A minibinder against Siphonobacter fasciclin

The binder covers a patch of Siphonobacter fasciclin made of an exposed strand edge, a short helix and neighboring loops, where hydrophobic side chains lie beside charged ones. It is a 66-residue minibinder that faces this patch mainly with its three strands. Every structure and effect reported here comes from computer prediction, not measurement.

Target sequence: MKKTCFALLTLWATGCVSSQGPSRTSTPSQPTSPAAPASGGRVNIAQHAARSQEHSILTKALKETGFVNTLQNSGPFTVFAPTDSAFHKSPEATALLQPDQMNRLRKVLAYHIVTGVWQTKNFQEALDRGIQRVELRTLAGEYIYVSKNGDQWLVTDKTGHKAKLETTDYAVSNGIVHVTDAVLWP

Starting binder sequence: MSLAELEKMRIPARELPEVVRRIAREENADVYFVPGAPGQYQLFARFRDDPEDRARAYSIAYDPDQ

Here is the predicted structure of the unmutated complex.
Amino acid sequence: MKKTCFALLTLWATGCVSSQGPSRTSTPSQPTSPAAPASGGRVNIAQHAARSQEHSILTKALKETGFVNTLQNSGPFTVFAPTDSAFHKSPEATALLQPDQMNRLRKVLAYHIVTGVWQTKNFQEALDRGIQRVELRTLAGEYIYVSKNGDQWLVTDKTGHKAKLETTDYAVSNGIVHVTDAVLWP
Amino acid sequence: MSLAELEKMRIPARELPEVVRRIAREENADVYFVPGAPGQYQLFARFRDDPEDRARAYSIAYDPDQ
């Protein structure tokens, strides 16, 4: 009887060499499991904003204020990232982009940045314990407040205005990004 | 020492839960830990004397090599 069996053994041997790729590969999908993966992006917060078509204003502001270096050299951070549309909703937000507003712009940007990795599951766990809202201290030294109305996450600023979180839990190399529909005011 | 002051320090990971609980007790707060990034201990503190019943978030650095 010939080596018809070795054809199966040969298949095993050659299959093992070429099958290195499928070892549990059917499950290693970054998009499906990143509950704040430390390496969820090769890009950091500032690079993510620069690649986004919705955050051109934020990207410019982060560069002009020097926060790119802060975000790269420290962390991890959670950033509440207002869209370009969020900036356009308010004449006050548009006015921040004037060259003579740099100090105010720095404070407003710092108000959108929190130390640590804060995901909606963290906030939900607090709400499930009966807490009405979560208080986060920003890099500006002032607090923002996270709450939920129905299925909608909200952030309340010091002035009492509320922003919606349009996109949440976007993992980057140095933290988490939550997208807001309004600029937060200290 | 307060939780805010602890947030600015680096503490050995094995000691951190007990240190946090002791300081929280002194500040009249209930604390609970939540998942954070490597090298960060994240928690909420619910201060019993807060009339608005808020939970304040803290992220405390620790030495990951401890």

Design 1 puts histidine in place of Arg56, in the binder's third strand, and is expected to bind about as tightly as the start. Arginine forms a salt bridge with target Glu135 and a hydrogen bond with target Tyr143. Histidine loses the tyrosine but hydrogen bonds to the glutamate and rests against it, which may compensate.

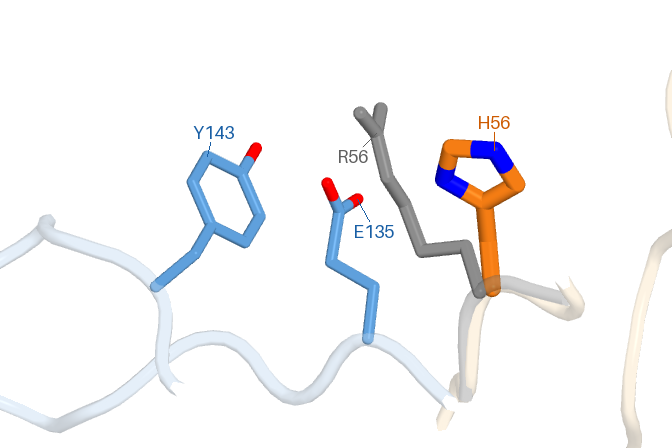
Histidine in place of Arg56 near target Glu135 and Tyr143, with the old side chain gray, the new one orange and target residues blue. These views use one predicted model apiece and draw its polar contacts as dashes; only those that persist from model to model count as bonds in the text.

Design 2 has isoleucine in place of Arg56, and its predicted grip is no tighter or looser than the start's. The polar links give way to simple contact with target Glu135, which binder Arg54 now also leans on. The salt bridge from position 56 appears dispensable here.

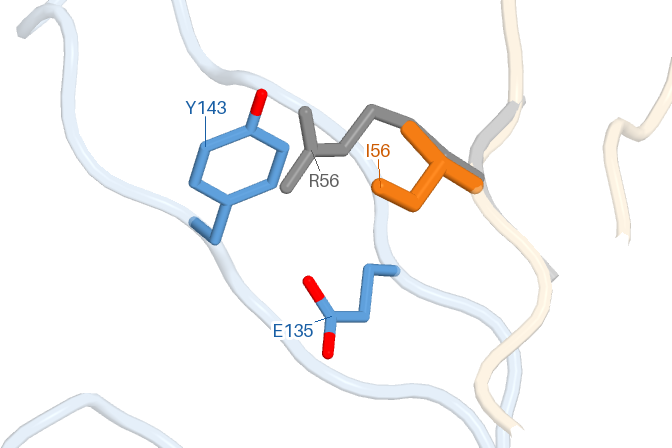
Isoleucine in place of Arg56, with target Glu135 and Tyr143.

In design 3, asparagine in place of Ala57, also in the third strand, makes predicted binding weaker. Alanine touches target Trp118 and pairs its backbone with that of target Glu135. Asparagine keeps both contacts, reaches target Leu136 and hydrogen bonds to the backbone of target Arg137. These additions do not explain the loss, though burying a larger, polar group may be costly.

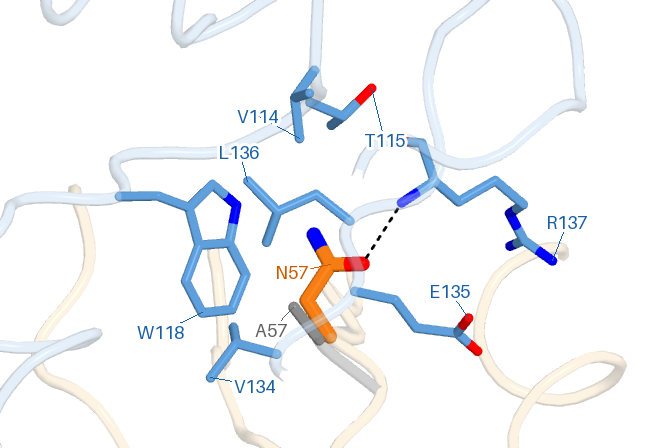
Asparagine in place of Ala57, among target Trp118, Glu135, Leu136 and Arg137.

Computed binding of design 4, given proline in place of Arg46 in the second strand, drops sharply. Arginine hydrogen bonds to the backbone of target Arg129 and lies against target Ile131, whereas the variant cannot be placed reliably. Proline lacks a backbone amide hydrogen and may distort the strand.

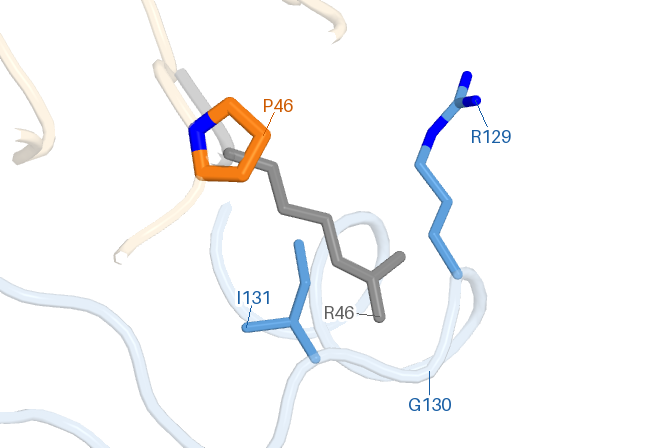
Proline in place of Arg46, laid onto the earlier pose beside target Arg129, Gly130 and Ile131.

If aspartate stood in place of Glu52, as in design 5, binding would probably be unaffected. The shorter side chain in this binder loop gives up a salt bridge with target Arg133 and only grazes it, suggesting that the bridge contributes little.

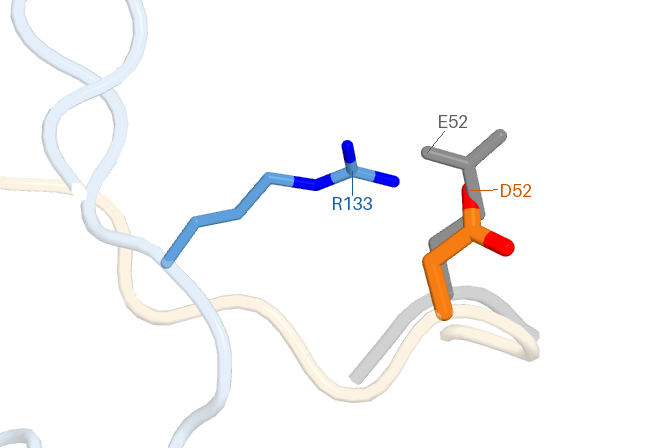
Aspartate in place of Glu52, with target Arg133.

With phenylalanine in place of Ala37, design 6 is expected to bind just as tightly as the start. This loop position meets target Pro76 and Val117 with either side chain, so the ring finds no new partner. Binder Arg54 and Arg56 gain contact with target Glu135, to no evident benefit.

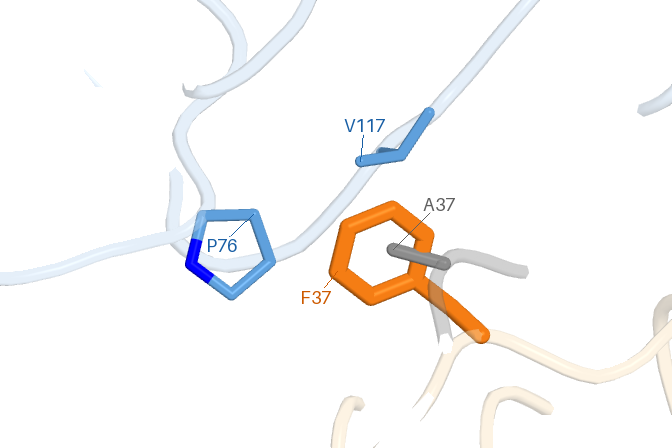
Phenylalanine in place of Ala37, with target Pro76 and Val117.

Design 7 carries isoleucine in place of Ala57, and its modelled grip is looser than the start's. Like asparagine, isoleucine keeps the contacts with target Trp118 and Glu135 and adds Leu136. Since a polar and a hydrophobic replacement both lose ground, size is the likelier problem beside the paired backbones.

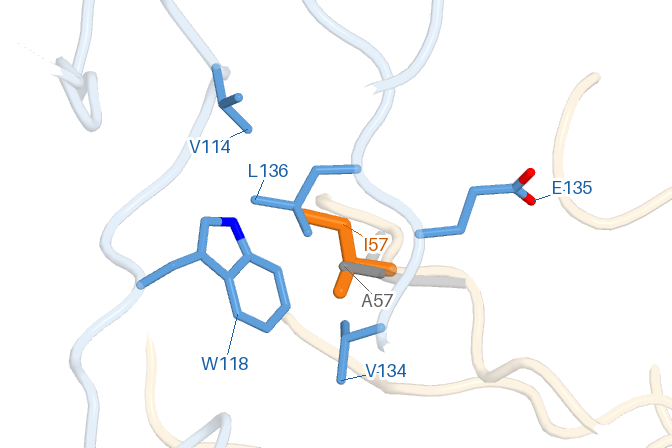
Isoleucine in place of Ala57, among target Trp118, Val134, Glu135 and Leu136.

In design 8, serine in place of Pro35, arginine in place of Ala55 and valine in place of Arg56 together make predicted binding weaker. Loop position 35 stays at the fringe of the interface. In the third strand, Arg55 still touches target Ile131 but loses alanine's backbone pairing with target Arg133, while Val56 merely rests on target Glu135. Binder Arg46 also loses its contacts, although binder Ser59 gains one with target Thr115. The shortened pairing may be responsible, but no swap is isolated.

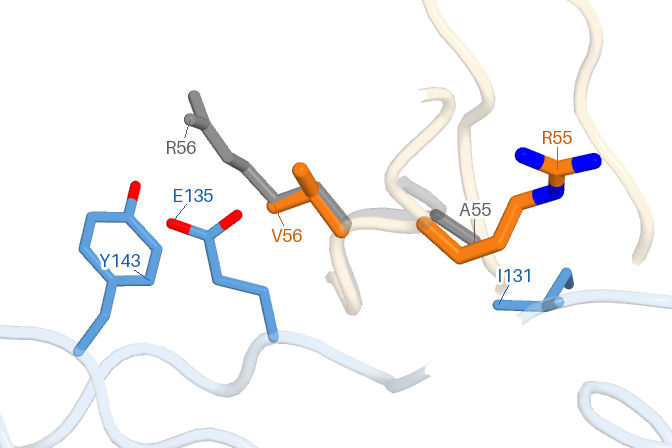
Arginine in place of Ala55 and valine in place of Arg56 near target Ile131, Glu135 and Tyr143, with the old binder laid onto the new pose.

Predicted binding of design 9, given glycine in place of Arg54 in the third strand, rises. Arginine makes a salt bridge with target Glu135 and touches target Tyr145, but also presses against the like-charged target Arg133. Glycine makes little contact at all. Relief of that repulsion may outweigh both the lost bridge and a new approach of binder Asp50 to target Glu135. This becomes the best design so far, and Gly54 is carried forward.

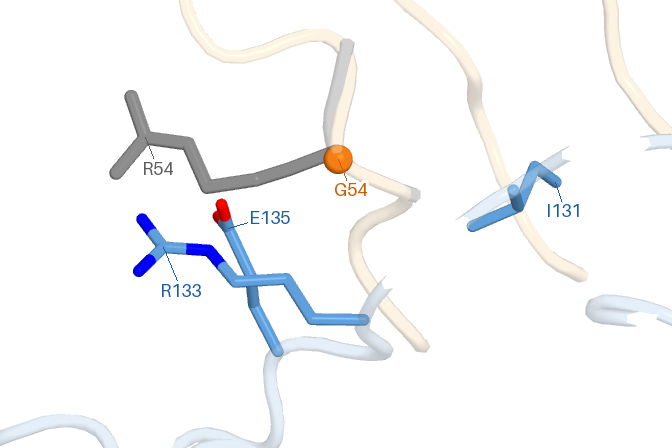
Glycine in place of Arg54 near target Ile131, Arg133 and Glu135, with the old binder laid onto the new pose.

If glycine were also put in place of Asp53, as in design 10, binding would probably be unchanged. Either residue in this loop only brushes target Ile131 and Gln132, so little is at stake. The swap is not kept.

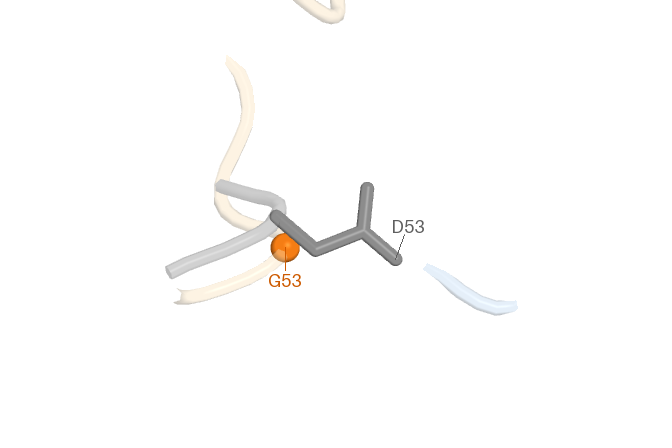
Glycine in place of Asp53, with no target residue close enough to draw.

With lysine in place of Gln42, in the second strand, design 11 is expected to bind less tightly than design 9. Lysine retains glutamine's hydrogen bond to the backbone of target Val117 and its contact with target Trp118, and adds a hydrogen bond to target Asn122. However, the binder shifts, lifting its Val34 off target Trp118 and its Ala37 off target Pro76. Accommodating the longer side chain may cost more than the new bond returns.

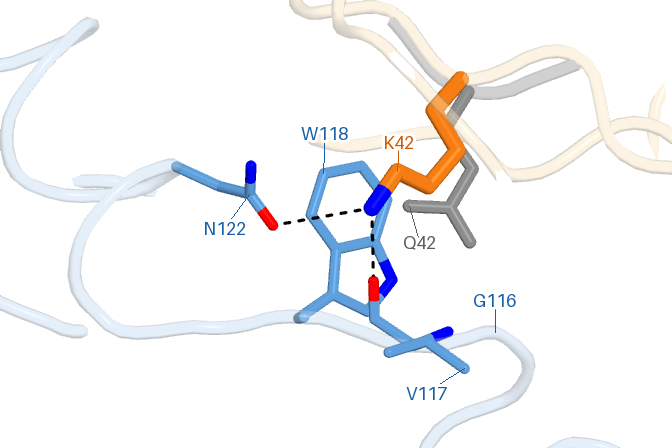
Lysine in place of Gln42, with target Gly116, Val117, Trp118 and Asn122.

Design 12 has lysine in place of Ala37, and its computed grip is no tighter or looser than that of design 9. Lysine keeps the contact with target Pro76, reaches target Val117 and hydrogen bonds to the backbone of target Ser173. As with phenylalanine, this loop position seems to accept bulk without profiting from it.

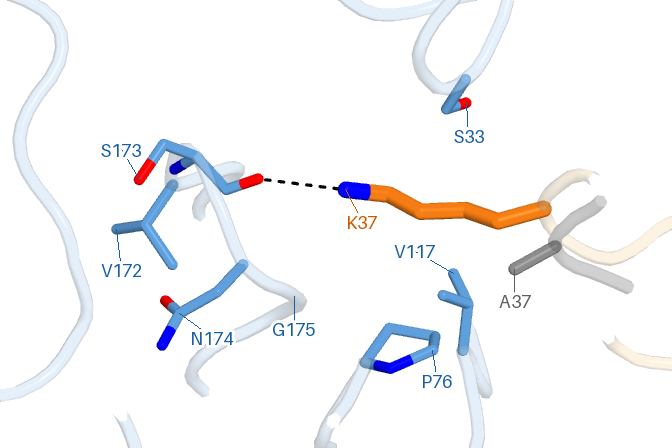
Lysine in place of Ala37, near target Pro76, Val117 and Ser173.

In design 13, arginine in place of Glu7, aspartate in place of Leu43 and methionine in place of Ala55 make predicted binding far weaker. No dependable arrangement of the complex emerges, so only the old contacts offer clues. Glu7, in the binder's first helix, forms a salt bridge with target Arg137 that a positive charge cannot keep. Binder Leu43 hardly meets the target, and a charge there may unsettle the second strand. Methionine may crowd the backbone pairing beside target Ile131. Any of the three could be responsible.

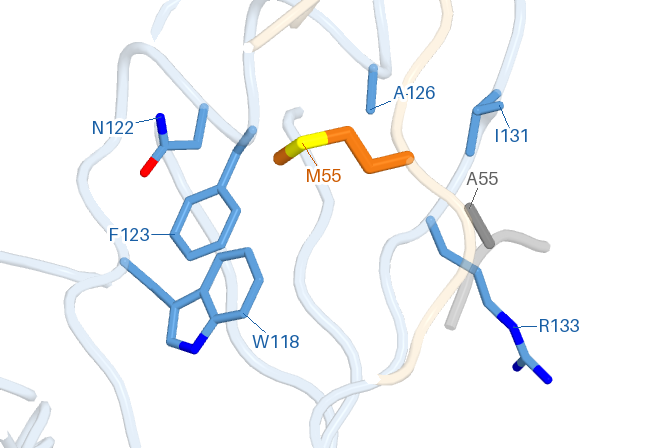
Methionine in place of Ala55, laid onto the earlier pose near target Trp118, Ala126, Ile131 and Arg133.

Given asparagine in place of Gln42, leucine in place of Phe44 and proline in place of Ala55, modelled binding of design 14 drops steeply. Again the binder's position is uncertain. In design 9, Phe44 nestles among target Trp118, Asn122, Ala126 and Val134, a site leucine may fill less well. Asparagine may fall short of the backbone of target Val117, and proline cannot donate a backbone hydrogen bond as alanine does. Their effects cannot be separated.

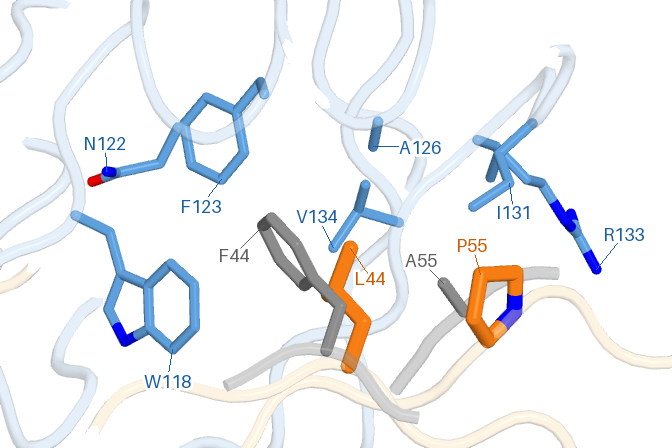
Leucine in place of Phe44 and proline in place of Ala55, with target Trp118, Asn122, Ala126, Ile131, Arg133 and Val134.

If arginine were put in place of Gln40, lysine in place of Arg46 and glycine in place of Asp53, as in design 15, binding would probably be improved. In the second strand, Arg40 meets target Pro76 as glutamine does, while Lys46 loses the hold on target Arg129 and Ile131. The binder shifts, its Glu52 and Gly54 gain backbone hydrogen bonds to target Arg133 and Glu135 respectively, and its Asp50 no longer sits near that glutamate. The new seating may explain the gain. Gly53 alone is neutral in design 10, so at least one other swap seems necessary. All three are carried forward in the best design so far.

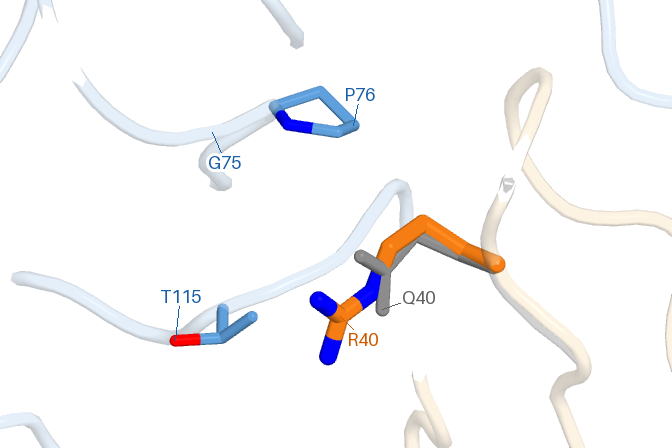
Arginine in place of Gln40 near target Gly75, Pro76 and Thr115, with the old binder laid onto the new pose.

With arginine in place of Gly54, design 16 is expected to bind more tightly than design 15. Position 54 trades its backbone hydrogen bond to target Glu135 for contact with target Arg133, and the binder shifts again. Its Lys46 now bonds to the backbone of target Arg129 and touches target Ile131, and its Phe47 meets target Glu135, though its Gln42 and Glu52 each lose a contact. Removing this same arginine helps in design 9, so its value apparently depends on the surrounding residues and pose. This becomes the best design so far.

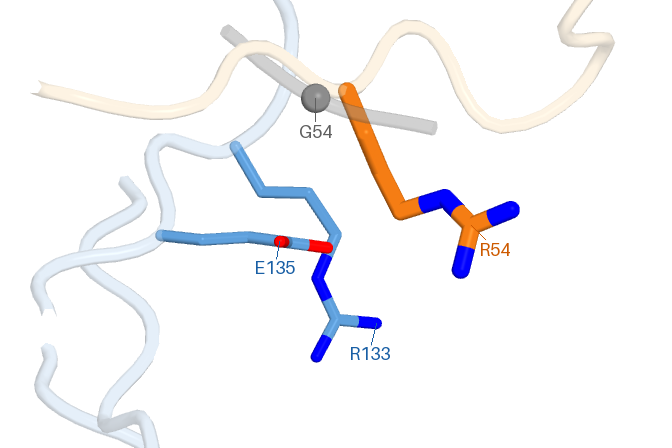
Arginine in place of Gly54, with target Arg133 and Glu135.

Design 17 combines valine in place of Tyr41, tyrosine in place of Gly53 and glutamate in place of Arg56, and its predicted grip is far looser than that of design 16. Second-strand position 41 has no lasting target contact either way. Tyr53 keeps glycine's backbone pairing with target Gln132 and Arg133 and leans on both. Glu56 still bonds to target Tyr143 but sets a negative charge beside target Glu135. Binder Lys46 loses its hydrogen bond and binder Phe47 its contact. Repulsion is a plausible cause, though the other swaps may share the blame.

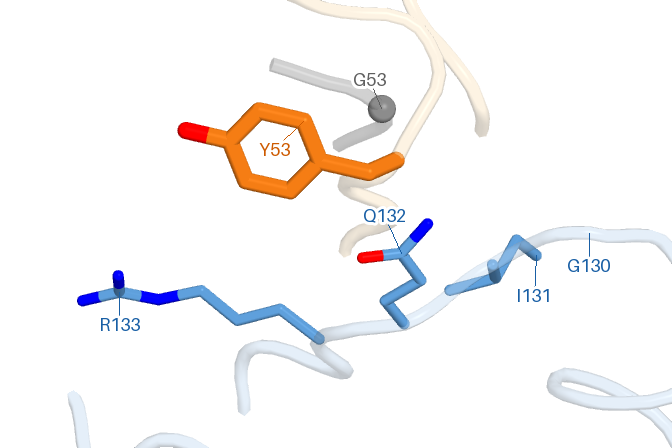
Tyrosine in place of Gly53 near target Ile131, Gln132 and Arg133, with the old binder laid onto the new pose.

In design 18, proline in place of Glu52, aspartate in place of Gly53 and leucine in place of Ala55 make computed binding much weaker than in design 16. Position 52 stays peripheral, and positions 53 and 55 keep their backbone pairing, with Leu55 also reaching target Ala126. The binder shifts, its Arg54 moves from target Arg133 to Glu135, and it loses the Lys46 hydrogen bond and the Phe47 contact. A stiffer loop or added bulk at position 55 could be responsible.

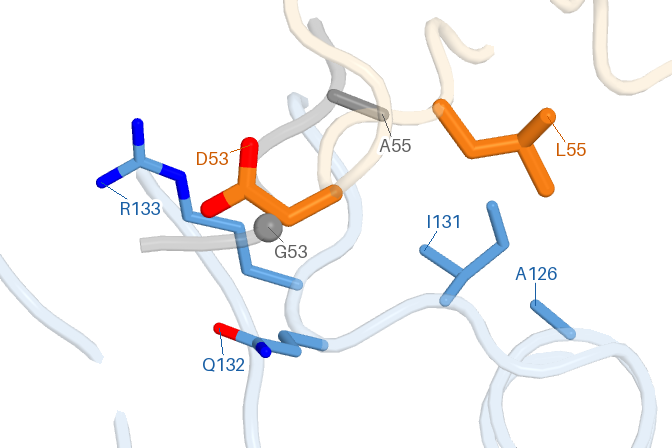
Leucine in place of Ala55 and aspartate in place of Gly53, with target Ala126, Ile131, Gln132 and Arg133.

The best design overall is design 16, which has a confidently modelled interface and is predicted to bind far better than the start. It differs from the start only by arginine in place of Gln40, lysine in place of Arg46 and glycine in place of Asp53.

Final binder sequence: MSLAELEKMRIPARELPEVVRRIAREENADVYFVPGAPGRYQLFAKFRDDPEGRARAYSIAYDPDQ

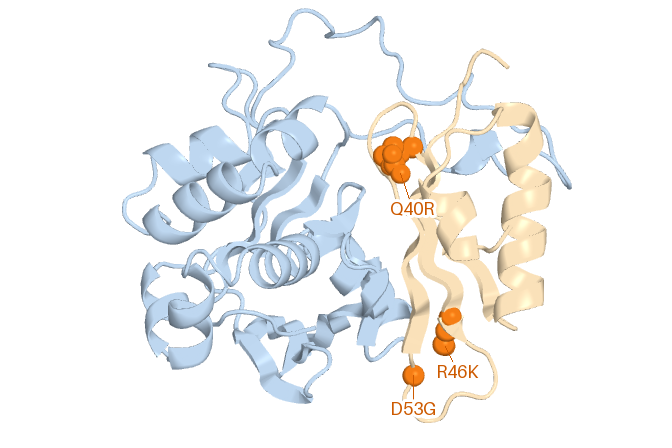
The whole final complex, with the target pale blue, the binder pale orange and the side chains that differ from the start as orange spheres.

The predictions favor a binder that pairs its backbone with the target's edge from Gln132 to Glu135, using small residues: glycine at binder position 53 and alanine at 55 and 57. Alongside, binder Val34 and Phe44 cover target Trp118 with hydrophobic side chains, though neither is tested alone, and glutamine suits position 42 better than lysine. Binder Arg40, against target Pro76, and Lys46, at the backbone of target Arg129, are favored as a set with Gly53, and arginine at 54 is favored only in their company.

Binder position 37 tolerates large side chains, 52 a shorter acid, and 56 histidine or isoleucine as well as arginine. The predictions argue against larger residues at 57 and proline at 46. On the less direct evidence of combined swaps, they also discourage bulk or proline at 55 and charge reversals facing target Glu135 or Arg137.